# Antibody Fv variants against a YcgL domain-containing protein

The target, a YcgL domain-containing protein from Gammaproteobacteria: MNCYVYKGAKKDDYYLFLPDEFEESAPPAALPEVILQLLGELSLVVEVELTADRKLPQADVSQVIGDIQSQGFYLQMPKKDMRAEEAQYFN

The starting Fv, numbered sequentially along each chain: VH: EVQLQESGPSLVKPSQTLSLTCSVTGDSFTRSFWNWIRKFPGNKLEYMGYIYLKELPFYNPSLKSRISITRDTSKNQYYLQLNSVTTEDTATYYCARLEKLSGLTYWGQGTTLTVSS VL: DVLMTQTPLSLPVSLGDQASISCRSSQSLLYYNGNNLLEWYLQKPGQSPKLLIYKATDRASGVPDRFSGSGSGTDFTLKISRVEAEDLGVYYCFQILYDPYTFGAGTKLELK

Modelled complex:
Amino acid sequence: MNCYVYKGAKKDDYYLFLPDEFEESAPPAALPEVILQLLGELSLVVEVELTADRKLPQADVSQVIGDIQSQGFYLQMPKKDMRAEEAQYFN
Amino acid sequence: EVQLQESGPSLVKPSQTLSLTCSVTGDSFTRSFWNWIRKFPGNKLEYMGYIYLKELPFYNPSLKSRISITRDTSKNQYYLQLNSVTTEDTATYYCARLEKLSGLTYWGQGTTLTVSS
Amino acid sequence: DVLMTQTPLSLPVSLGDQASISCRSSQSLLYYNGNNLLEWYLQKPGQSPKLLIYKATDRASGVPDRFSGSGSGTDFTLKISRVEAEDLGVYYCFQILYDPYTFGAGTKLELK
Repeated sequence: MNCYVYKGAKKDDYYLFLPDEFEESAPPAALPEVILQLLGELSLVVEVELTADRKLPQADVSQVIGDIQSQGFYLQMPKKDMRAEEAQYFN
Repeated sequence: EVQLQESGPSLVKPSQTLSLTCSVTGDSFTRSFWNWIRKFPGNKLEYMGYIYLKELPFYNPSLKSRISITRDTSKNQYYLQLNSVTTEDTATYYCARLEKLSGLTYWGQGTTLTVSS
Repeated sequence: DVLMTQTPLSLPVSLGDQASISCRSSQSLLYYNGNNLLEWYLQKPGQSPKLLIYKATDRASGVPDRFSGSGSGTDFTLKISRVEAEDLGVYYCFQILYDPYTFGAGTKLELK
């Protein structure tokens, strides 16, 4: 699957993975408003092909693909912020 | 299999705060949208809001500053607070998980709350 | 808010009838990827709502093929080819493109 990786102006080291390129002339984005407020203005960083065997520096490819297929986007956070979101009880 | 269950009081007096808990069991994904929906007498459904991450709640503007949705990932729970309730808040309250491209596939059983003096 | 208008609000039927329920949105629900972010739910008495159709046309897992969704943009239809007793209840359309997400007022499918 091809995806487009964006960086938001408001958050260093946060990245947004989309299945399609985001354009200003497109209809209003289906991204939740809270994601756009979190990230601010989006800038394209890279287009990447995701395969089951592709290794990403800071993400599990299967989770990225799963989120894009179920939610329409994947939000990558630094590992310390991700651990805070996943604070262990049964996770 | 993911399962959701609402818990909380069945009766609240006007002007008080309604507080509900949704307990999530099974294969739970912390990166999903965790929602509250209510059904009024007469079968009208209202989407109340969601929480995506610990700090990214969305609230229906119709509920304005009365609503708060929070979560505790360590307990695999999320919560609804609704302040200053009136008899118009009498409803059955549902928690539900949203997969934005597949819909609200998992719902709790619902809990009926009555606001009465 | 996106207004979701369902017609009819009450639909009396006999078992075996075809049923058709309309939903109109005040804004287009067509997303740039070609999907319409419109869903249909059924709620039977004493139960939670159950997803029937997502992306306007796709049946959820376990939903019989007598249910079909159609439409695009602002006009959507749910059809039941042969109504069975288990299909009775209240049907809702639901949009998930624009915050806040919104439901239609519901259509009660009931026996004549």

All structures here are generated by a model, and every effect on binding is predicted by evaluating their interfaces, not measured.

## 1. Heavy K54L

What happens when leucine replaces heavy Lys54, a CDR-H2 residue that hydrogen-bonds to the backbone of target Ala84 and, through its own backbone, to Glu85?

The variant is a better predicted binder and becomes the working design. Leu54 keeps the Glu85 bond and packs against target Tyr14, Leu38, Met77 and Glu85. This largely hydrophobic patch probably suits leucine better than a charged lysine.

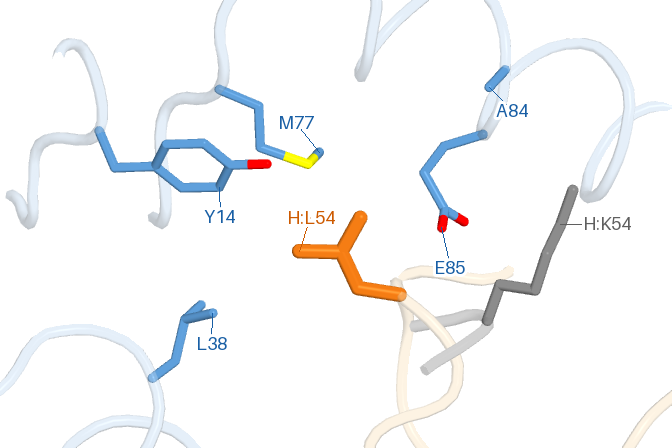
Heavy K54L beside target Tyr14, Leu38, Met77, Ala84 and Glu85, with the old side chain gray, the new one orange and the target's residues blue. Only one of the repeated predictions is pictured each time, with dashes for its possible hydrogen bonds; the discussion ignores those that don't recur across predictions.

## 2. Heavy L54E and light D99E

What if heavy Leu54, in that patch, and light Asp99, which hydrogen-bonds to the backbone of target Glu33 from CDR-L3, both become glutamate?

Predicted binding is about level, and the working design stays. Glu54 makes no steady contact, while light Glu99 keeps the bond and also reaches target Pro32. A loss and a gain may cancel, but the pair cannot be separated.

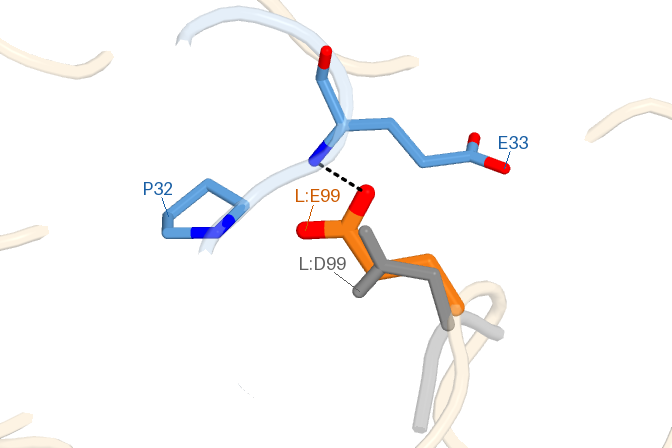
Light D99E beside target Pro32 and Glu33.

## 3. Heavy R31Q

Heavy Arg31 in CDR-H1 forms a salt bridge with target Asp67, lies against Gln63 and Tyr74, and bonds to Gln71 and Leu75. How does glutamine compare?

It gives a poorer predicted binder and is dropped. Gln31 retains the hydrogen bonds but loses the salt bridge and the Gln63 and Tyr74 packing, so arginine's charge and reach both seem useful.

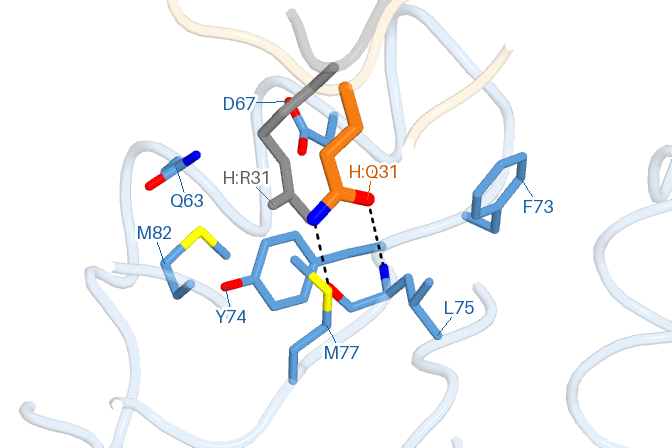
Heavy R31Q with target Gln63, Asp67, Tyr74, Leu75 and their neighbors.

## 4. Heavy Y50R

Heavy Tyr50 in CDR-H2 rests on target Val34. What does arginine do here?

The result is a far poorer predicted binder, which is discarded. The model finds no reliable binding arrangement. Putting a charge against valine in place of an aromatic ring is a plausible cause.

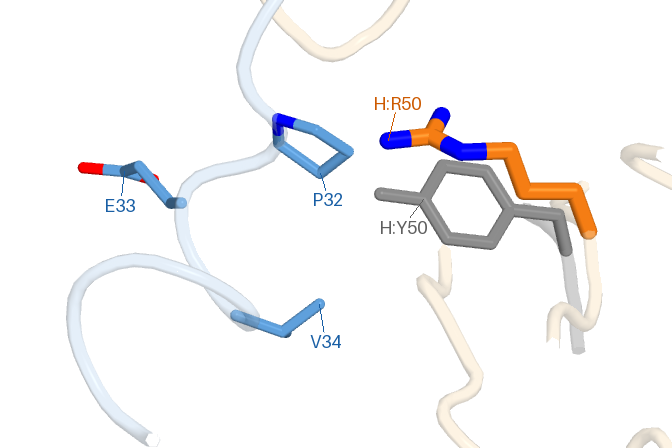
Heavy Y50R near target Pro32, Glu33 and Val34.

## 5. Heavy L101Y

Heavy Leu101 in CDR-H3 lies along target Gln69, Ser70, Gln71 and Gly72, with a backbone-to-backbone bond to Ser70. How does tyrosine fare?

This is a poorer predicted binder, so leucine stays. Tyr101 keeps the backbone bond but packs only on Gly72. Its flat ring probably follows this surface less closely.

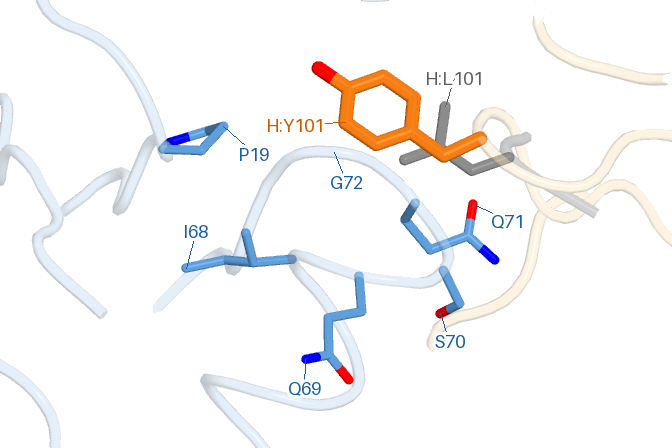
Heavy L101Y beside target Pro19 and Ile68 through Gly72.

## 6. Heavy T30S and L101K

Heavy Thr30 in CDR-H1 touches target Tyr89, and heavy Leu101 covers Gln69 through Gly72. What follows from serine and lysine, respectively?

A far poorer predicted binder emerges, with no dependable placement on the target, and neither mutation is kept. Serine lacks threonine's methyl group and lysine brings charge to a packing site; either could be responsible.

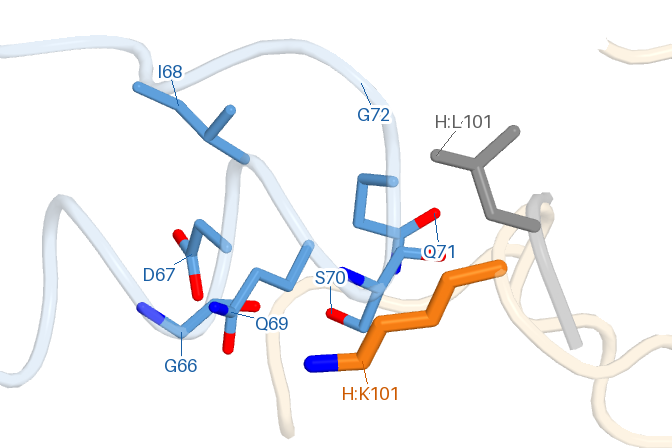
Heavy L101K, laid onto the working design's pose, beside target Gly66 through Gly72.

## 7. Heavy L56Y and L98N

Heavy Leu56 in CDR-H2 packs against target Val34 and Leu38, while heavy Leu98 in CDR-H3 only grazes Gln71. What if they become tyrosine and asparagine?

The pair makes a far poorer predicted binder and is set aside. The modelled complex is too uncertain to read. Tyrosine might crowd its site, or asparagine might unsettle CDR-H3.

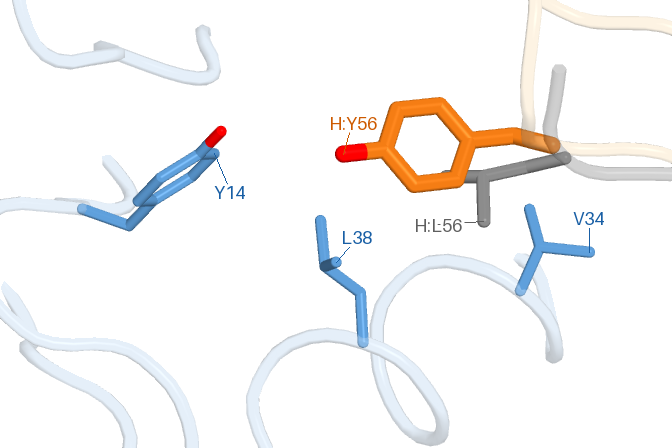
Heavy L56Y, laid onto the working design's pose, near target Tyr14, Val34 and Leu38.

## 8. Heavy L56P and light Y98F

How does the Fv respond to proline at heavy Leu56, against target Val34 and Leu38, plus phenylalanine at light Tyr98, against target Ala29?

It becomes a far poorer predicted binder with no trustworthy pose, so the working design stands. Proline shortens the side chain and constrains the backbone, making it the likelier culprit, though tyrosine's lost hydroxyl could also matter.

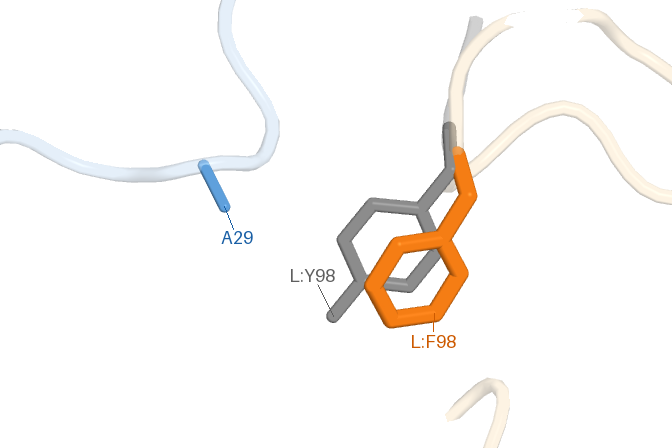
Light Y98F, laid onto the working design's pose, beside target Ala29.

## 9. Heavy Y52L and light N33Q

Heavy Tyr52 in CDR-H2 contacts target Ile35 and Phe73, and light Asn33 in CDR-L1 brushes Asp20. What do leucine and glutamine change?

The variant is neither a better nor a poorer predicted binder and is not adopted. Leu52 packs on target Pro32 and Ile35, while Gln33 has no lasting contact. Contacts elsewhere are both gained and lost, perhaps balancing out.

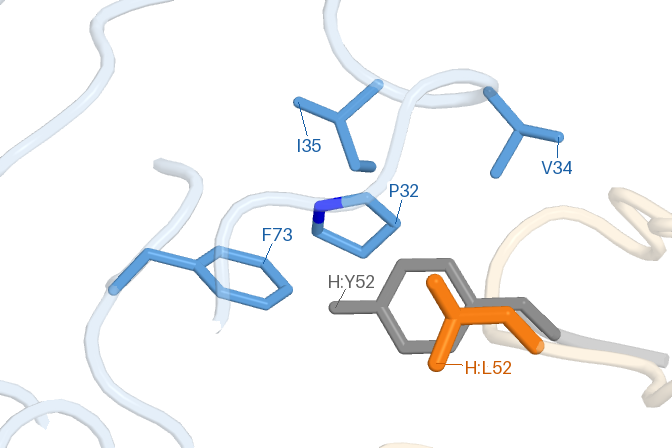
Heavy Y52L among target Pro32, Val34, Ile35 and Phe73.

## 10. Heavy S28A

Heavy Ser28 in CDR-H1 only just reaches target Tyr89. What is the effect of alanine?

Predicted binding hardly moves, and serine remains. Ala28 makes no steady contact, suggesting that the hydroxyl contributes little.

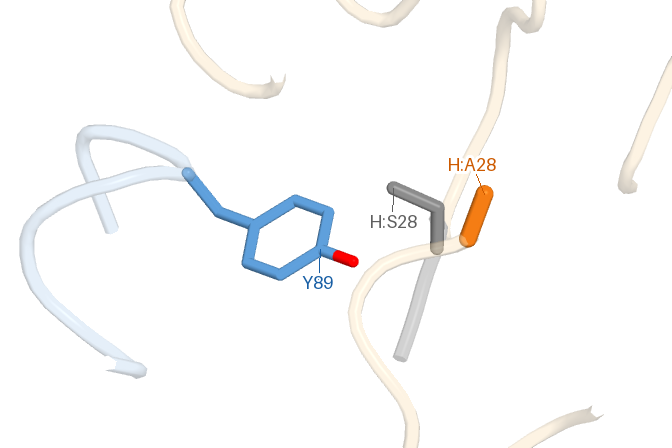
Heavy S28A near target Tyr89.

## 11. Heavy S28K

What about lysine in place of heavy Ser28 and its faint contact with target Tyr89?

This is a comparable predicted binder, leaving the working design unchanged. Lys28 packs on target Tyr89 and Phe90, but heavy Leu54 loses its bond to Glu85, which may offset the extra packing.

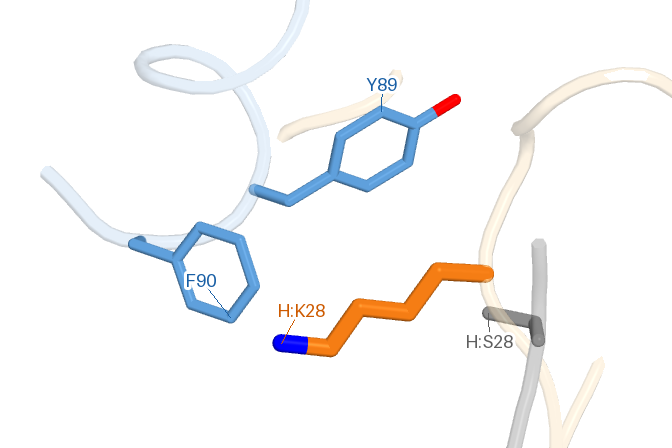
Heavy S28K beside target Tyr89 and Phe90.

## 12. Heavy E99A and K100I

In CDR-H3, heavy Glu99 hydrogen-bonds to target Gln71. Heavy Lys100 packs on Gln71, bonds to the Ala30 backbone, and uses its own backbone to hold Ser70 and Gln71. How do alanine and isoleucine compare?

They yield a similar predicted binder and are not carried forward. Ala99 touches target Ser70, and Ile100 packs on Pro32 and Gln71. The backbone bonds to Ser70 and Gln71 survive and may matter more than the lost side-chain bonds.

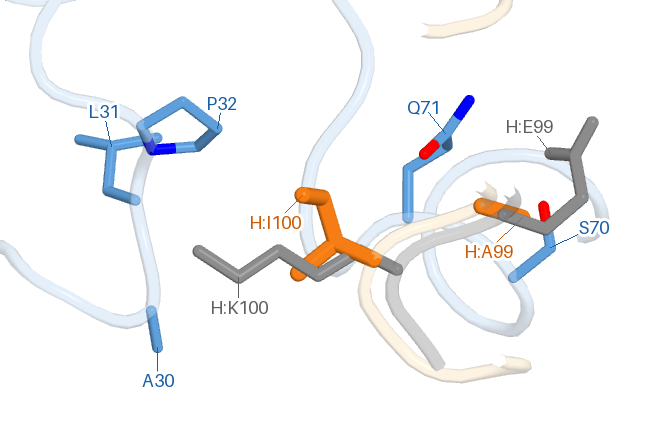
Heavy E99A and K100I with target Ala30, Leu31, Pro32, Ser70 and Gln71.

## 13. Heavy S28E and L56D

What happens when acids replace heavy Ser28, just touching target Tyr89, and heavy Leu56, packed on Val34 and Leu38?

The outcome is a far poorer predicted binder, and both are dropped. Glu28 has no steady partner, Asp56 scarcely reaches Val34, and heavy Leu54 loses target Tyr14 and Met77. Since position 28 tolerates alanine and lysine, charge at the hydrophobic Leu56 site is the stronger suspect.

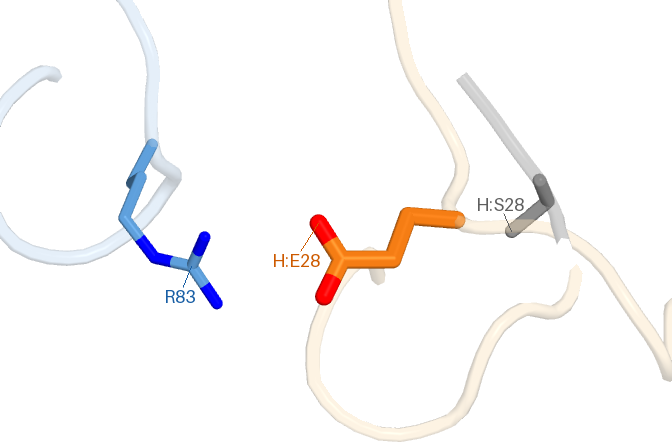
Heavy S28E near target Arg83, with the old binder laid onto the new pose.

## 14. Heavy L54F and E55S

Heavy Leu54 sits against target Tyr14, Leu38, Met77 and Glu85, and heavy Glu55 bonds to Gln88 while close to the like-charged Glu85. What do phenylalanine and serine bring?

Together they make a poorer predicted binder, which is not kept. Phe54 leaves the patch for target Met82, and Ser55 has no stable contact. The ring may be too bulky, or the Gln88 bond may be missed.

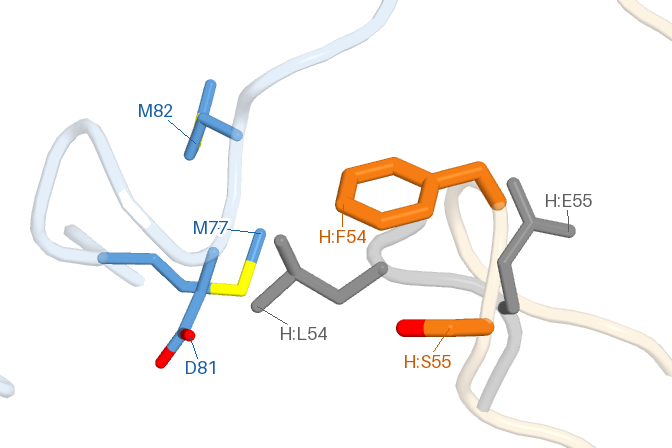
Heavy L54F and E55S near target Met77, Asp81 and Met82, with the old binder laid onto the new pose.

## 15. Heavy L101T

How does threonine do in place of heavy Leu101, along target Gln69 through Gly72?

It produces a far poorer predicted binder, so leucine is retained. Thr101 hydrogen-bonds to the target backbone at Gln69 and Ser70 but no longer packs on Gln71 or Gly72. The pose shifts, and heavy Lys100 loses its Gln71 bond. New polar contacts apparently cannot replace leucine's fit.

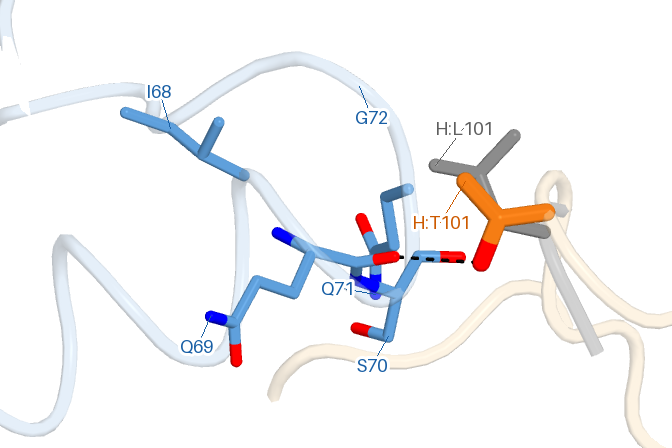
Heavy L101T beside target Ile68 through Gly72.

## 16. Light D99H

Light Asp99 bonds to the backbone of target Glu33 despite their like charges. What does histidine do?

The variant is a far poorer predicted binder and is left behind. His99 holds no steady contact. The carboxylate's backbone bond probably outweighs any repulsion.

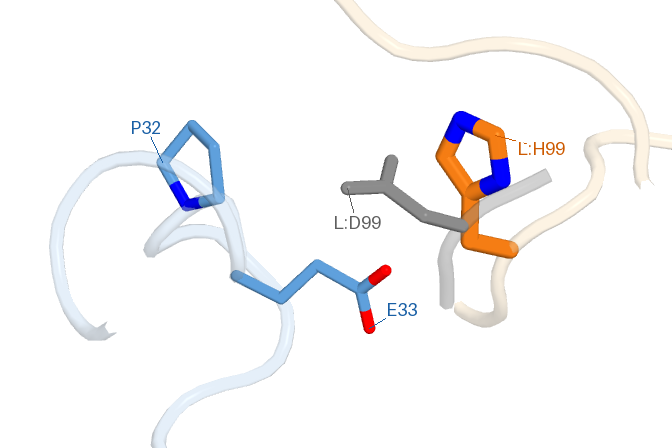
Light D99H near target Pro32 and Glu33.

## 17. Light Y31D and D99E

Light Tyr31 in CDR-L1 rests on target Ala30, and light Asp99 bonds to the Glu33 backbone. What comes of aspartate and glutamate, respectively?

This pair gives a better predicted binder and becomes the working design. Glu99 preserves the Glu33 contacts. Asp31 only grazes Ala30, but light Tyr32, Asn33 and Leu97 gain packing on target Ala30, Pro19 and Ala29, respectively. Removing the ring may let these loops settle closer, though neither mutation is tested alone.

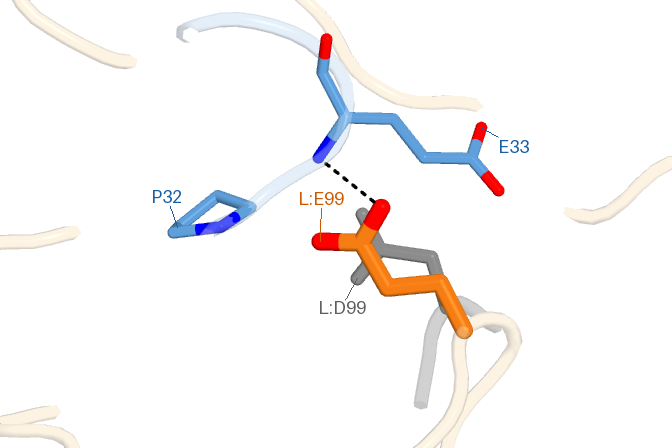
Light D99E beside target Pro32 and Glu33.

## The resulting design

The best design carries heavy K54L with light Y31D and D99E. It is a far better predicted binder than the starting Fv, with a confidently modelled interface.

Its sequence: VH: EVQLQESGPSLVKPSQTLSLTCSVTGDSFTRSFWNWIRKFPGNKLEYMGYIYLLELPFYNPSLKSRISITRDTSKNQYYLQLNSVTTEDTATYYCARLEKLSGLTYWGQGTTLTVSS VL: DVLMTQTPLSLPVSLGDQASISCRSSQSLLDYNGNNLLEWYLQKPGQSPKLLIYKATDRASGVPDRFSGSGSGTDFTLKISRVEAEDLGVYYCFQILYEPYTFGAGTKLELK

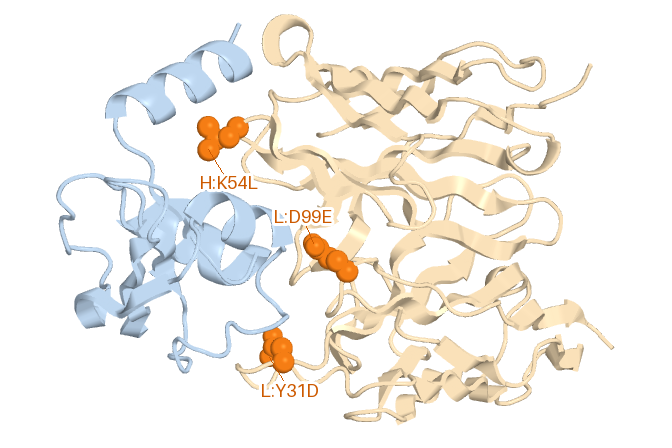
The whole complex, with the target pale blue, the binder pale orange and side chains that differ from the start as orange spheres.

## What this target wants

The predictions favor hydrophobic CDR-H2 side chains against target Val34, Leu38, Tyr14 and Met77: heavy Tyr50, Leu56 and Leu54. Arginine at 50 fares badly, as does every paired variant replacing Leu56. Leucine beats lysine at 54, although glutamate there breaks even alongside light D99E.

They also favor heavy Arg31 over glutamine opposite target Asp67, and heavy Leu101 along Gln69 through Gly72, with the CDR-H3 backbone bonded to Ser70 and Gln71. Tyrosine and threonine are best avoided at 101, and lysine is suspect.

On the light chain, the predictions favor an acid at 99, not histidine, for the backbone of target Glu33, and the best design pairs Glu99 with Asp31. Heavy 28, 52, 99 and 100 appear more tolerant, but none of the changes tried there improves predicted binding.